The binder covers a patch on a GNAT family N-acetyltransferase from Vibrionaceae where strands expose hydrophobic side chains and backbone, bordered by loops rich in charged residues. It is a 94-residue minibinder that lays two helices across this surface. All structures and binding outcomes here are computed, not measured.

Target sequence: MSSFVIRCAEKQDIHSIYQLEAEAFADHGYQHFFFRQAYDCWSQNLFVAKKETDNLGFILSVPALNTASRDGWILSLAVSKLARGQGVAKSLLNHVIEKSKDHYDRLLLTVDPENQAALTLYQSVGFQVIAEELDYFGEGEARLQMAYLL

Starting binder: SEENREELEEAKEEAYEEMDQEIKEARKEVQAELYDKMEEAREEAKKTGMSQEELDEKIEEVVQEQAKEVREVREELKEEYEEKVEEIIEEFRQ

Computed backbone of the complex, before any changes:
């Protein structure tokens, strides 16, 4: 029986986090330097799912300044293709939700409307679609915005 | 004693687990209400030709209102369970 643990990222995890990002998002993903800065700025909000020496996935959430509510944004969630079917993505999401209960009023994210697997996952955890923007990241880059109320 | 200390910690843990379950149930109720209110706003937008910007503003207001409701229930339950935990602590010190 295989199991994994979720913990805050350490500096040596940054390279593998970028590799997970690149595998999942290719040309639309964050670059390597972004994750070094994310580690420096938000290390307590950058989590990895680890099994032995392998990072199976990661999640990054960040605070947004907002006078009406305390918003946290999930900027990225990626899981290794080799680790699919082990509940890694759902476990990472639930971990952020648990850590966010005392800090945020809402967790927010965007998802490609054509990414049915991700949409189904977020809805199963309790996220709801609150907006759609057809050109979120430029012409033709449609995204659904989803919210989880804490 | 060491055993009494363990029993106290278990009792506190159970109380906080109960609180978390009540918060989760309240959140599900608010989530269902949020869904209905957003659907109402979307249907109104289709009927009236409301701009996307106007619809986005209406939905944001609804989401903010429901988020406030969850926060208020969470704060009320936290206060209730802090009192319950204080009672548990007092009983173990008797």
């Amino acid at each position: 029986m295989s199991s994994f643990v979720i913990r805050c990222a350490e500096k040596q995890d940054i390279h593998s986090i970028y590799q997970l990002e690149a595998e999942a998002f290719a040309d639309h993903g964050y670059q390597h330097f972004f994750f070094r800065q994310a580690y420096d700025c938000w290390s307590q909000n950058l989590f990895v799912a680890k099994k032995e020496t392998d990072n199976l996935g990661f999640i990054l959430s960040v605070p947004a300044l907002n006078t009406a509510s305390r918003d946290g944004w999930i900027l990225s969630l990626a899981v290794s293709k080799l680790a699919r079917g082990q509940g890694v993505a759902k476990s990472l999401l639930n971990h952020v939700i648990e850590k966010s209960k005392d800090h945020y009023d809402r967790l927010l994210l965007t998802v490609d409307p054509e990414n049915q697997a991700a949409l189904t996952l977020y809805q199963s955890v309790g996220f709801q679609v609150i907006a759609e923007e057809l050109d979120y990241f430029g012409e033709g880059e449609a995204r659904l915005q989803m919210a989880y109320l804490l | 004693s060491e055993e009494n200390r363990e029993e106290l910690e278990e009792a506190k843990e159970e109380a906080y687990e109960e609180m978390d379950q009540e918060i989760k149930e309240a959140r599900k109720e608010v989530q269902a209400e949020l869904y209905d209110k957003m659907e109402e706003a979307r249907e109104e937008a289709k009927k009236t030709g409301m701009s996307q910007e106007e619809l986005d503003e209406k939905i944001e207001e609804v989401v903010q209102e429901q988020a406030k409701e969850v926060r208020e229930v969470r704060e009320e339950l936290k206060e209730e369970y802090e009192e319950k935990v204080e009672e548990i602590i007092e009983e173990f010190r008797q």

At the start, the binder's first helix rests on target Gln128, Ile130, Tyr148 and Leu149. Its second helix shares that surface and forms salt bridges with target Asp102, Asp105 and Arg106. Each variant mutates the best design so far and is compared with it.

Problem: Would Glu60 to Lys and Arg74 to Glu, both in the second helix, tighten or loosen the grip on the target?

Solution: Loosen it greatly, the prediction says. Binder Glu60 pairs with target Arg106, while Arg74 hydrogen-bonds to the backbone of target Leu150, near target Arg70. The variant has no reliable pose, so repulsion between the new lysine and target Arg106 is only a plausible cause.

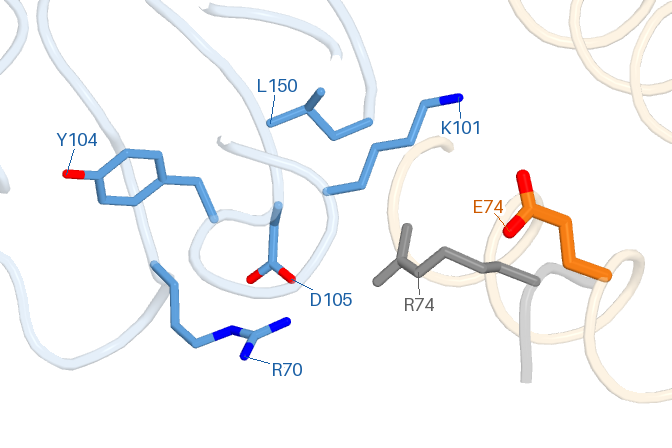
Arg74 to Glu near target Arg70, Lys101 and Leu150, with the old side chain gray, the new one orange and target residues blue. Here and below, any dashes link polar atoms that lie close in one sampled model; a bond that most other predictions lack is treated as absent in the text.

Problem: Do Gln66 to Lys and Glu76 to Lys, in the second helix, make the binder stick better?

Solution: Yes, predicted binding improves, and both mutations are kept. Position 66 only grazes target Leu149 before and after, and position 76 has no lasting contact. Some packing on target Gln128 and Arg106 even disappears, so the contacts don't explain the gain.

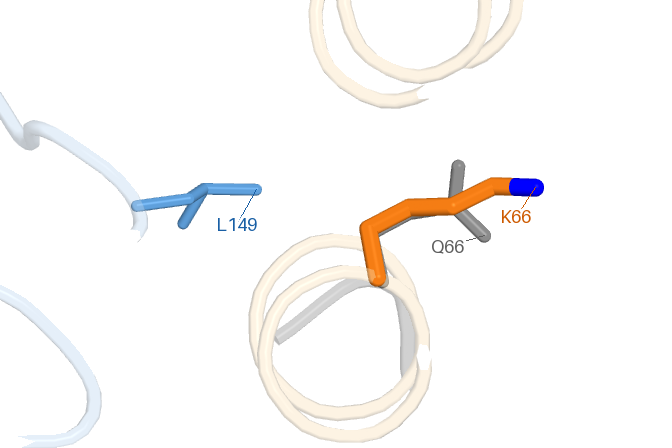
Gln66 to Lys beside target Leu149.

Problem: Does the variant with Ile59 to Met and Arg74 to Lys enhance binding?

Solution: No, it reduces predicted binding. In the second helix, either residue at 59 rests on target Ile130. Arg74, now lying against target Lys101, gives way to a lysine that hydrogen-bonds to the backbone of target Lys101 and Leu150. Nothing here clearly accounts for the loss.

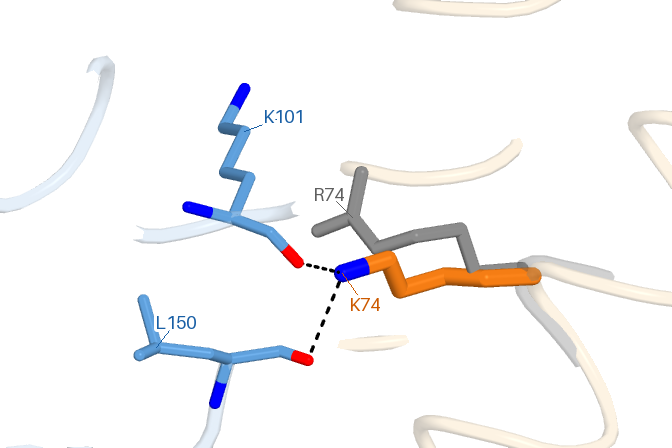
Arg74 to Lys with target Lys101 and Leu150.

Problem: Would Asp56 to Asn and Ala67 to Ile, in the second helix, tighten or loosen the grip?

Solution: Tighten it, as modelled, and both carry forward. The old residues hardly reach the target. Asn56 now rests on target Ala131 and hydrogen-bonds to the backbone of Glu132, while Ile67 fits against target Ser69, Asp105, Arg106 and Leu149. Filling a gap and removing a negative charge near a glutamate could both help.

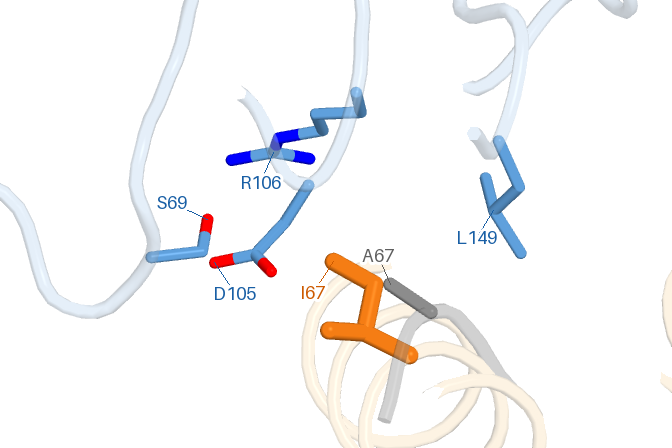
Ala67 to Ile among target Ser69, Asp105, Arg106 and Leu149.

Problem: Does the binder stick better with Arg27 to Gln, Gln31 to Ser and Val70 to Leu?

Solution: Yes, computed binding improves, and all three are kept. In the first helix, Gln27 retains contact with target Tyr148 and Leu149 but loses the tyrosine hydrogen bond and the packing on target Leu150. Ser31 preserves a backbone hydrogen bond to target Gln128. In the second helix, Leu70 presses on target Leu149 and Leu150, where valine fell short. That longer reach may help, though no mutation is isolated.

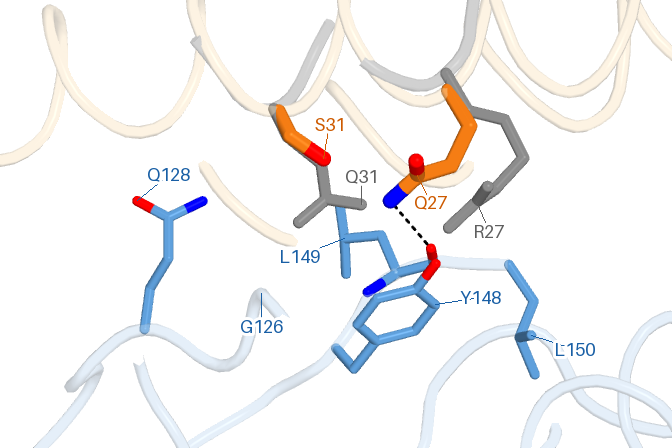
Arg27 to Gln and Gln31 to Ser near target Gln128, Tyr148 and Leu149.

Problem: Does the variant with Glu60 to Arg and Ile67 to Arg enhance binding?

Solution: No, predicted binding falls sharply, and the binder cannot be placed with confidence. Both original residues contact target Arg106, so two new positive charges there probably repel it.

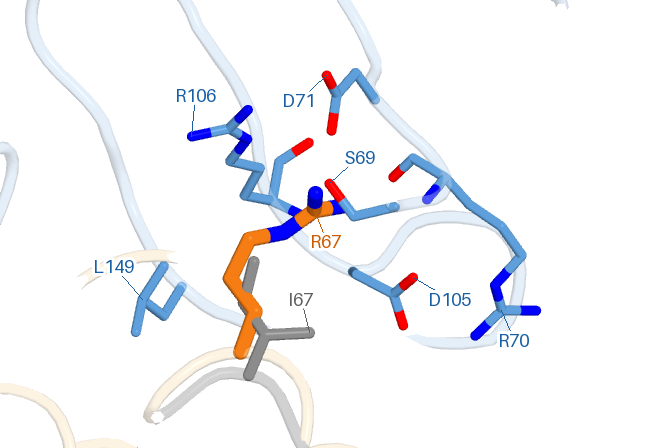
Ile67 to Arg, laid onto the earlier design's pose, near target Ser69, Asp105, Arg106 and Leu149.

Problem: Would Leu34 to Glu and Lys66 to Glu tighten or loosen the grip?

Solution: Loosen it, by prediction. In the first helix, Glu34 keeps leucine's contact with target Leu149 and adds a hydrogen bond to target Gln128, while position 66 stays peripheral. Placing a charge against a hydrophobic residue may cost more than the new bond returns.

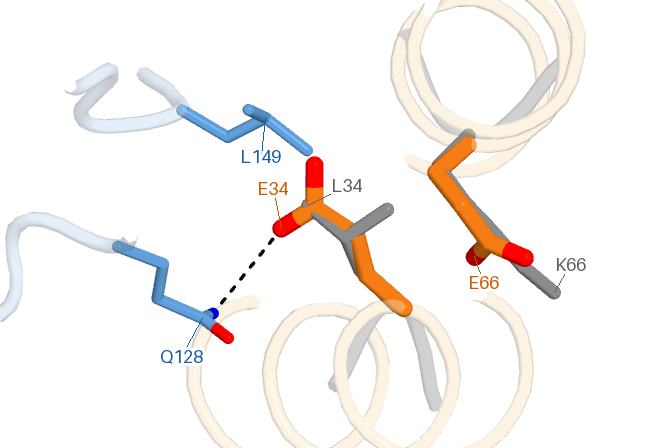
Leu34 to Glu and Lys66 to Glu with target Gln128 and Leu149.

Problem: Do Gln27 to Glu, Gln52 to Tyr and Glu60 to Ser make the binder stick better?

Solution: No, modelled binding is far worse, with no dependable pose. The original residues contact target Tyr148, Glu132 and Arg106, respectively. Serine cannot form the salt bridge, which makes it a suspect, but the other mutations may contribute.

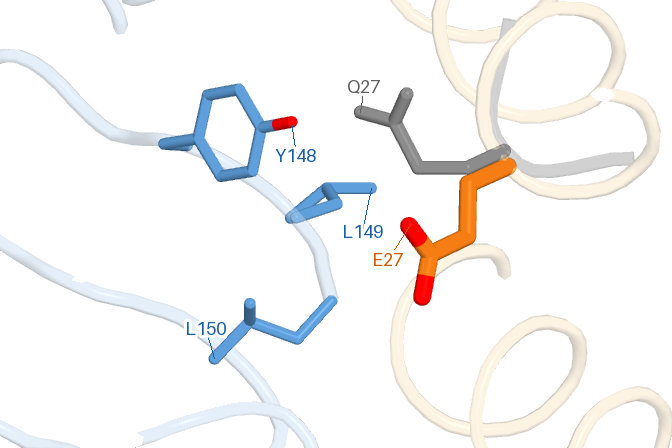
Gln27 to Glu, laid onto the earlier design's pose, beside target Tyr148, Leu149 and Leu150.

Problem: Does combining Asp20 to Glu, Val63 to Glu and Arg71 to Glu enhance binding?

Solution: No, it greatly reduces predicted binding. Position 20, in the first helix, keeps its salt bridge with target Lys101. In the second, Glu63 still touches target Ile130 but takes over target Arg106 from binder Glu60. Glu71 loses the bridge to target Asp105, and binder Gln64 loses its hydrogen bond to target Ser69. One new charge pair seems a poor trade for that network.

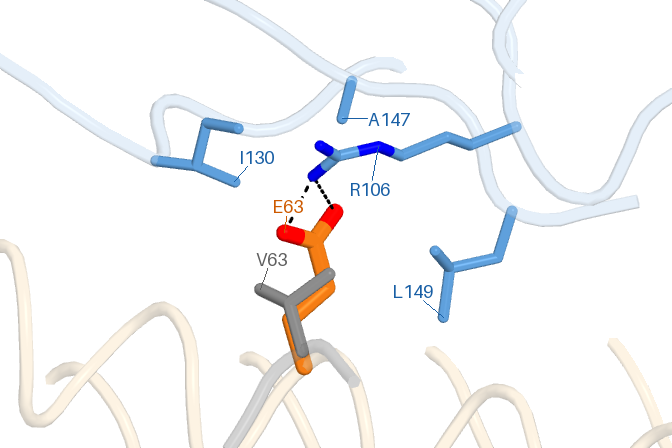
Val63 to Glu among target Arg106, Ile130 and Leu149.

Problem: Would Arg42 to Pro and Leu70 to His tighten or loosen the grip?

Solution: The grip is predicted to loosen. Pro42 drops a hydrogen bond to the backbone of target Val129, and nearby binder Met38 loses its packing, perhaps because proline distorts the first helix. His70 exchanges hydrophobic contact with target Leu149 and Leu150 for a hydrogen bond to the latter's backbone.

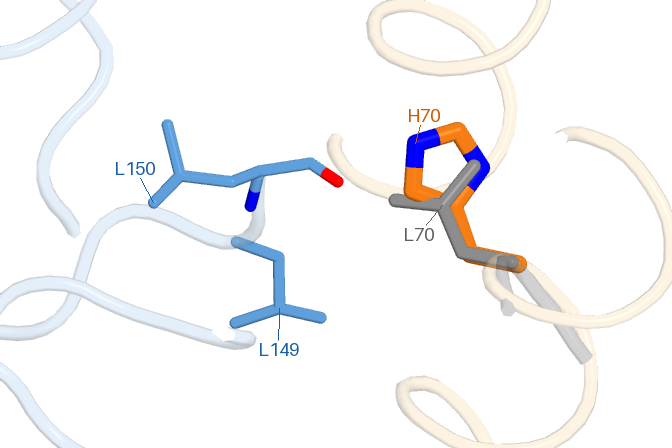
Leu70 to His beside target Leu149 and Leu150.

Problem: Does the binder stick better with Arg42 to Tyr and Gln52 to Phe?

Solution: No, computed binding is much worse. Phe52 stays on target Glu132 and reaches target Leu134, but Tyr42 merely brushes target Val129, and binder Asp20 loses its bridge to target Lys101. The added packing apparently cannot replace those polar links.

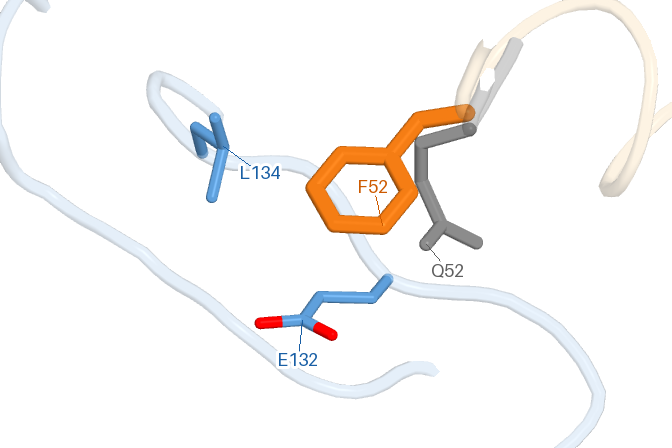
Gln52 to Phe with target Glu132 and Leu134.

Problem: Does the variant with Glu60 to Asp and Leu70 to Val enhance binding?

Solution: No, it reduces expected binding. Asp60 keeps its charge but loses the bridge to target Arg106, and Val70 only skims target Leu150. Binder Asp20 and Gln27 also lose contacts. Both replacements are one carbon shorter, suggesting that reach matters alongside chemistry.

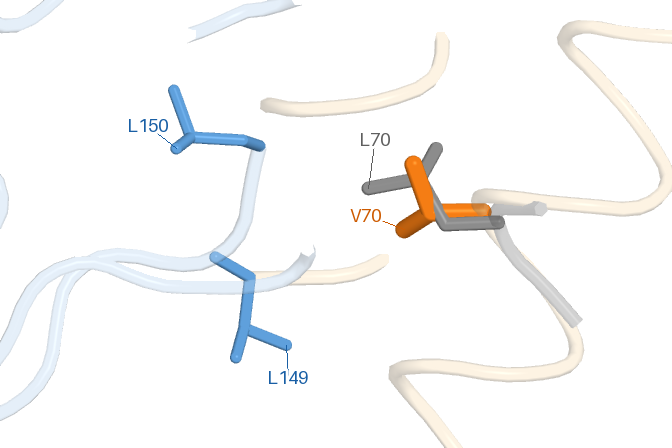
Leu70 to Val beside target Leu149 and Leu150.

Problem: Would Asn56 to Phe and Ile59 to Val tighten or loosen the grip?

Solution: Loosen it greatly, as modelled. Phe56 still meets target Ala131, but its ring cannot replace the hydrogen bond to target Glu132. Val59 stays on target Ile130, while binder Gln52 and Val63 lose their packing. Asparagine may be anchoring this stretch of helix.

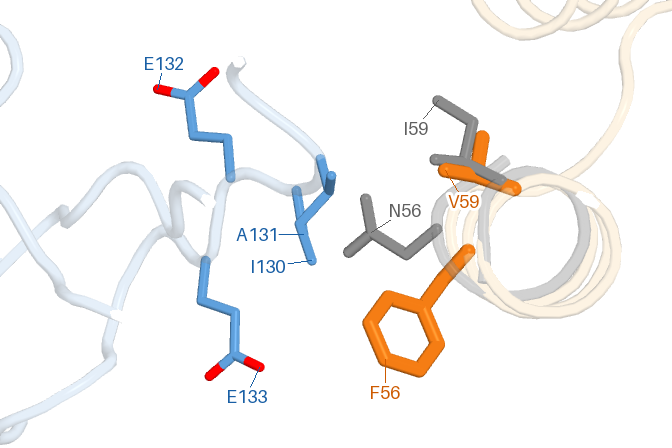
Asn56 to Phe and Ile59 to Val along target Ile130, Ala131 and Glu132.

Problem: Do Ser31 to Tyr and Asn56 to Leu make the binder stick better?

Solution: No, predicted binding is far worse. Tyr31 gains contacts with target Tyr148 and Leu149 as binder Gln27 loses them, and the bridge to target Lys101 breaks. Leu56 touches target Ala131 without bonding to the Glu132 backbone, again suggesting a role for asparagine's amide.

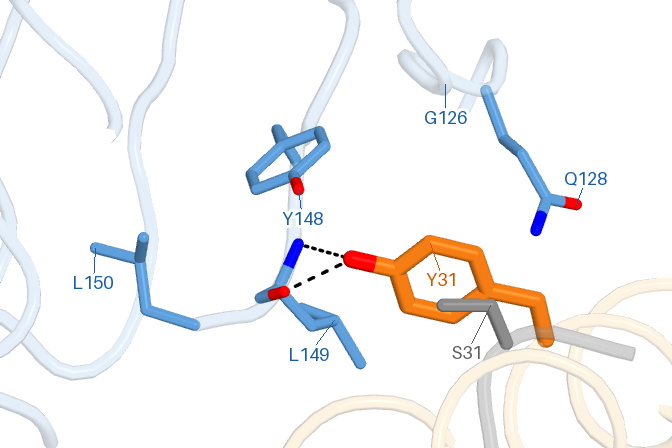
Ser31 to Tyr near target Gln128, Tyr148 and Leu149.

Problem: Does the variant with Tyr35 to His and Arg74 to Lys enhance binding?

Solution: No, predicted binding is about the same, and neither mutation is kept. Position 35, in the first helix, only grazes target Gln128 either way. Lys74 retains the hydrogen bond to target Leu150 and adds packing there, while the bridge to target Lys101 is lost. This hints that Met59 caused the earlier setback involving Lys74, although the surrounding designs differ.

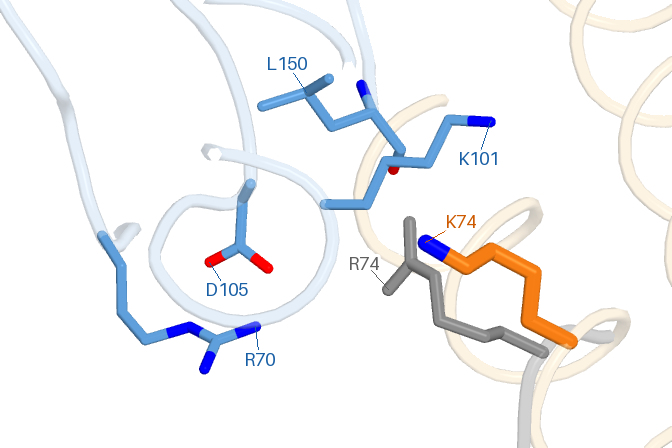
Arg74 to Lys among target Arg70, Lys101, Asp105 and Leu150.

Problem: Would Gln27 to Phe, Tyr35 to Met and Val63 to Arg tighten or loosen the grip?

Solution: Loosen it sharply, in a prediction that yields no trustworthy pose. Phenylalanine lacks the amide with which Gln27 can bond to target Leu149, and arginine replaces a valine on target Ile130 with a positive charge near target Arg106. Either could be costly.

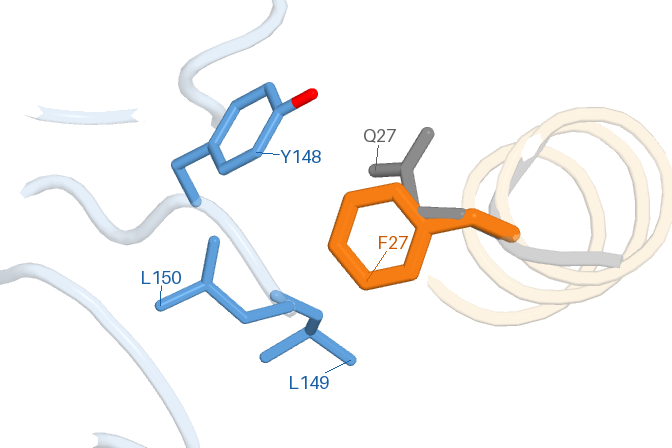
Gln27 to Phe, laid onto the earlier design's pose, beside target Tyr148, Leu149 and Leu150.

Problem: Does the binder stick better with Met38 to Ile and Arg93 to Gly?

Solution: No, computed binding stays roughly where it was, and neither is kept. Ile38 loses most of methionine's contact with target Gln128 and Ile130, but binder Leu34 and Tyr35 settle onto target Gln128, possibly compensating. Position 93, at the end of the second helix, has no lasting contact in either form.

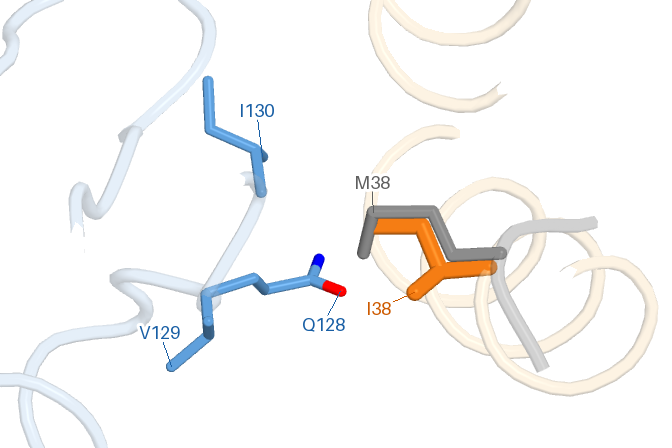
Met38 to Ile near target Gln128, Val129 and Ile130.

The best design overall is the fifth variant, predicted to bind far better than the start and with a confidently modelled interface. It carries Arg27 to Gln, Gln31 to Ser, Asp56 to Asn, Gln66 to Lys, Ala67 to Ile, Val70 to Leu and Glu76 to Lys.

Final binder: SEENREELEEAKEEAYEEMDQEIKEAQKEVSAELYDKMEEAREEAKKTGMSQEELNEKIEEVVQEKIKELREVREKLKEEYEEKVEEIIEEFRQ

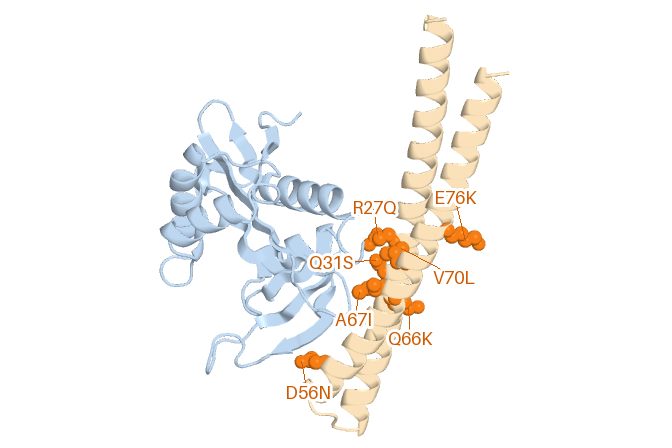
The final complex, with the target pale blue, the binder pale orange and side chains that differ from the start as orange spheres.

For this target, the predictions favor a hydrophobic center with enough reach: binder Leu34, Ile67 and Leu70 around target Leu149, and binder Met38, Ile59 and Val63 on target Ile130. Around that center, they favor side chains that hydrogen-bond to the target's backbone, as binder Gln27, Arg42 and Asn56 do. Charges are best matched, especially with a glutamate at binder position 60 facing target Arg106. Binder Asp20, Arg71 and Lys78 likewise pair with target Lys101, Asp105 and Asp102.

The predictions disfavor variants with charges at binder positions 34, 63 or 67, shorter side chains at 60 and 70, or hydrophobic replacements at 42 and 56. Positions 35, 38 and 93 appear more forgiving. Because the mutations always come in groups, each of these preferences remains an inference.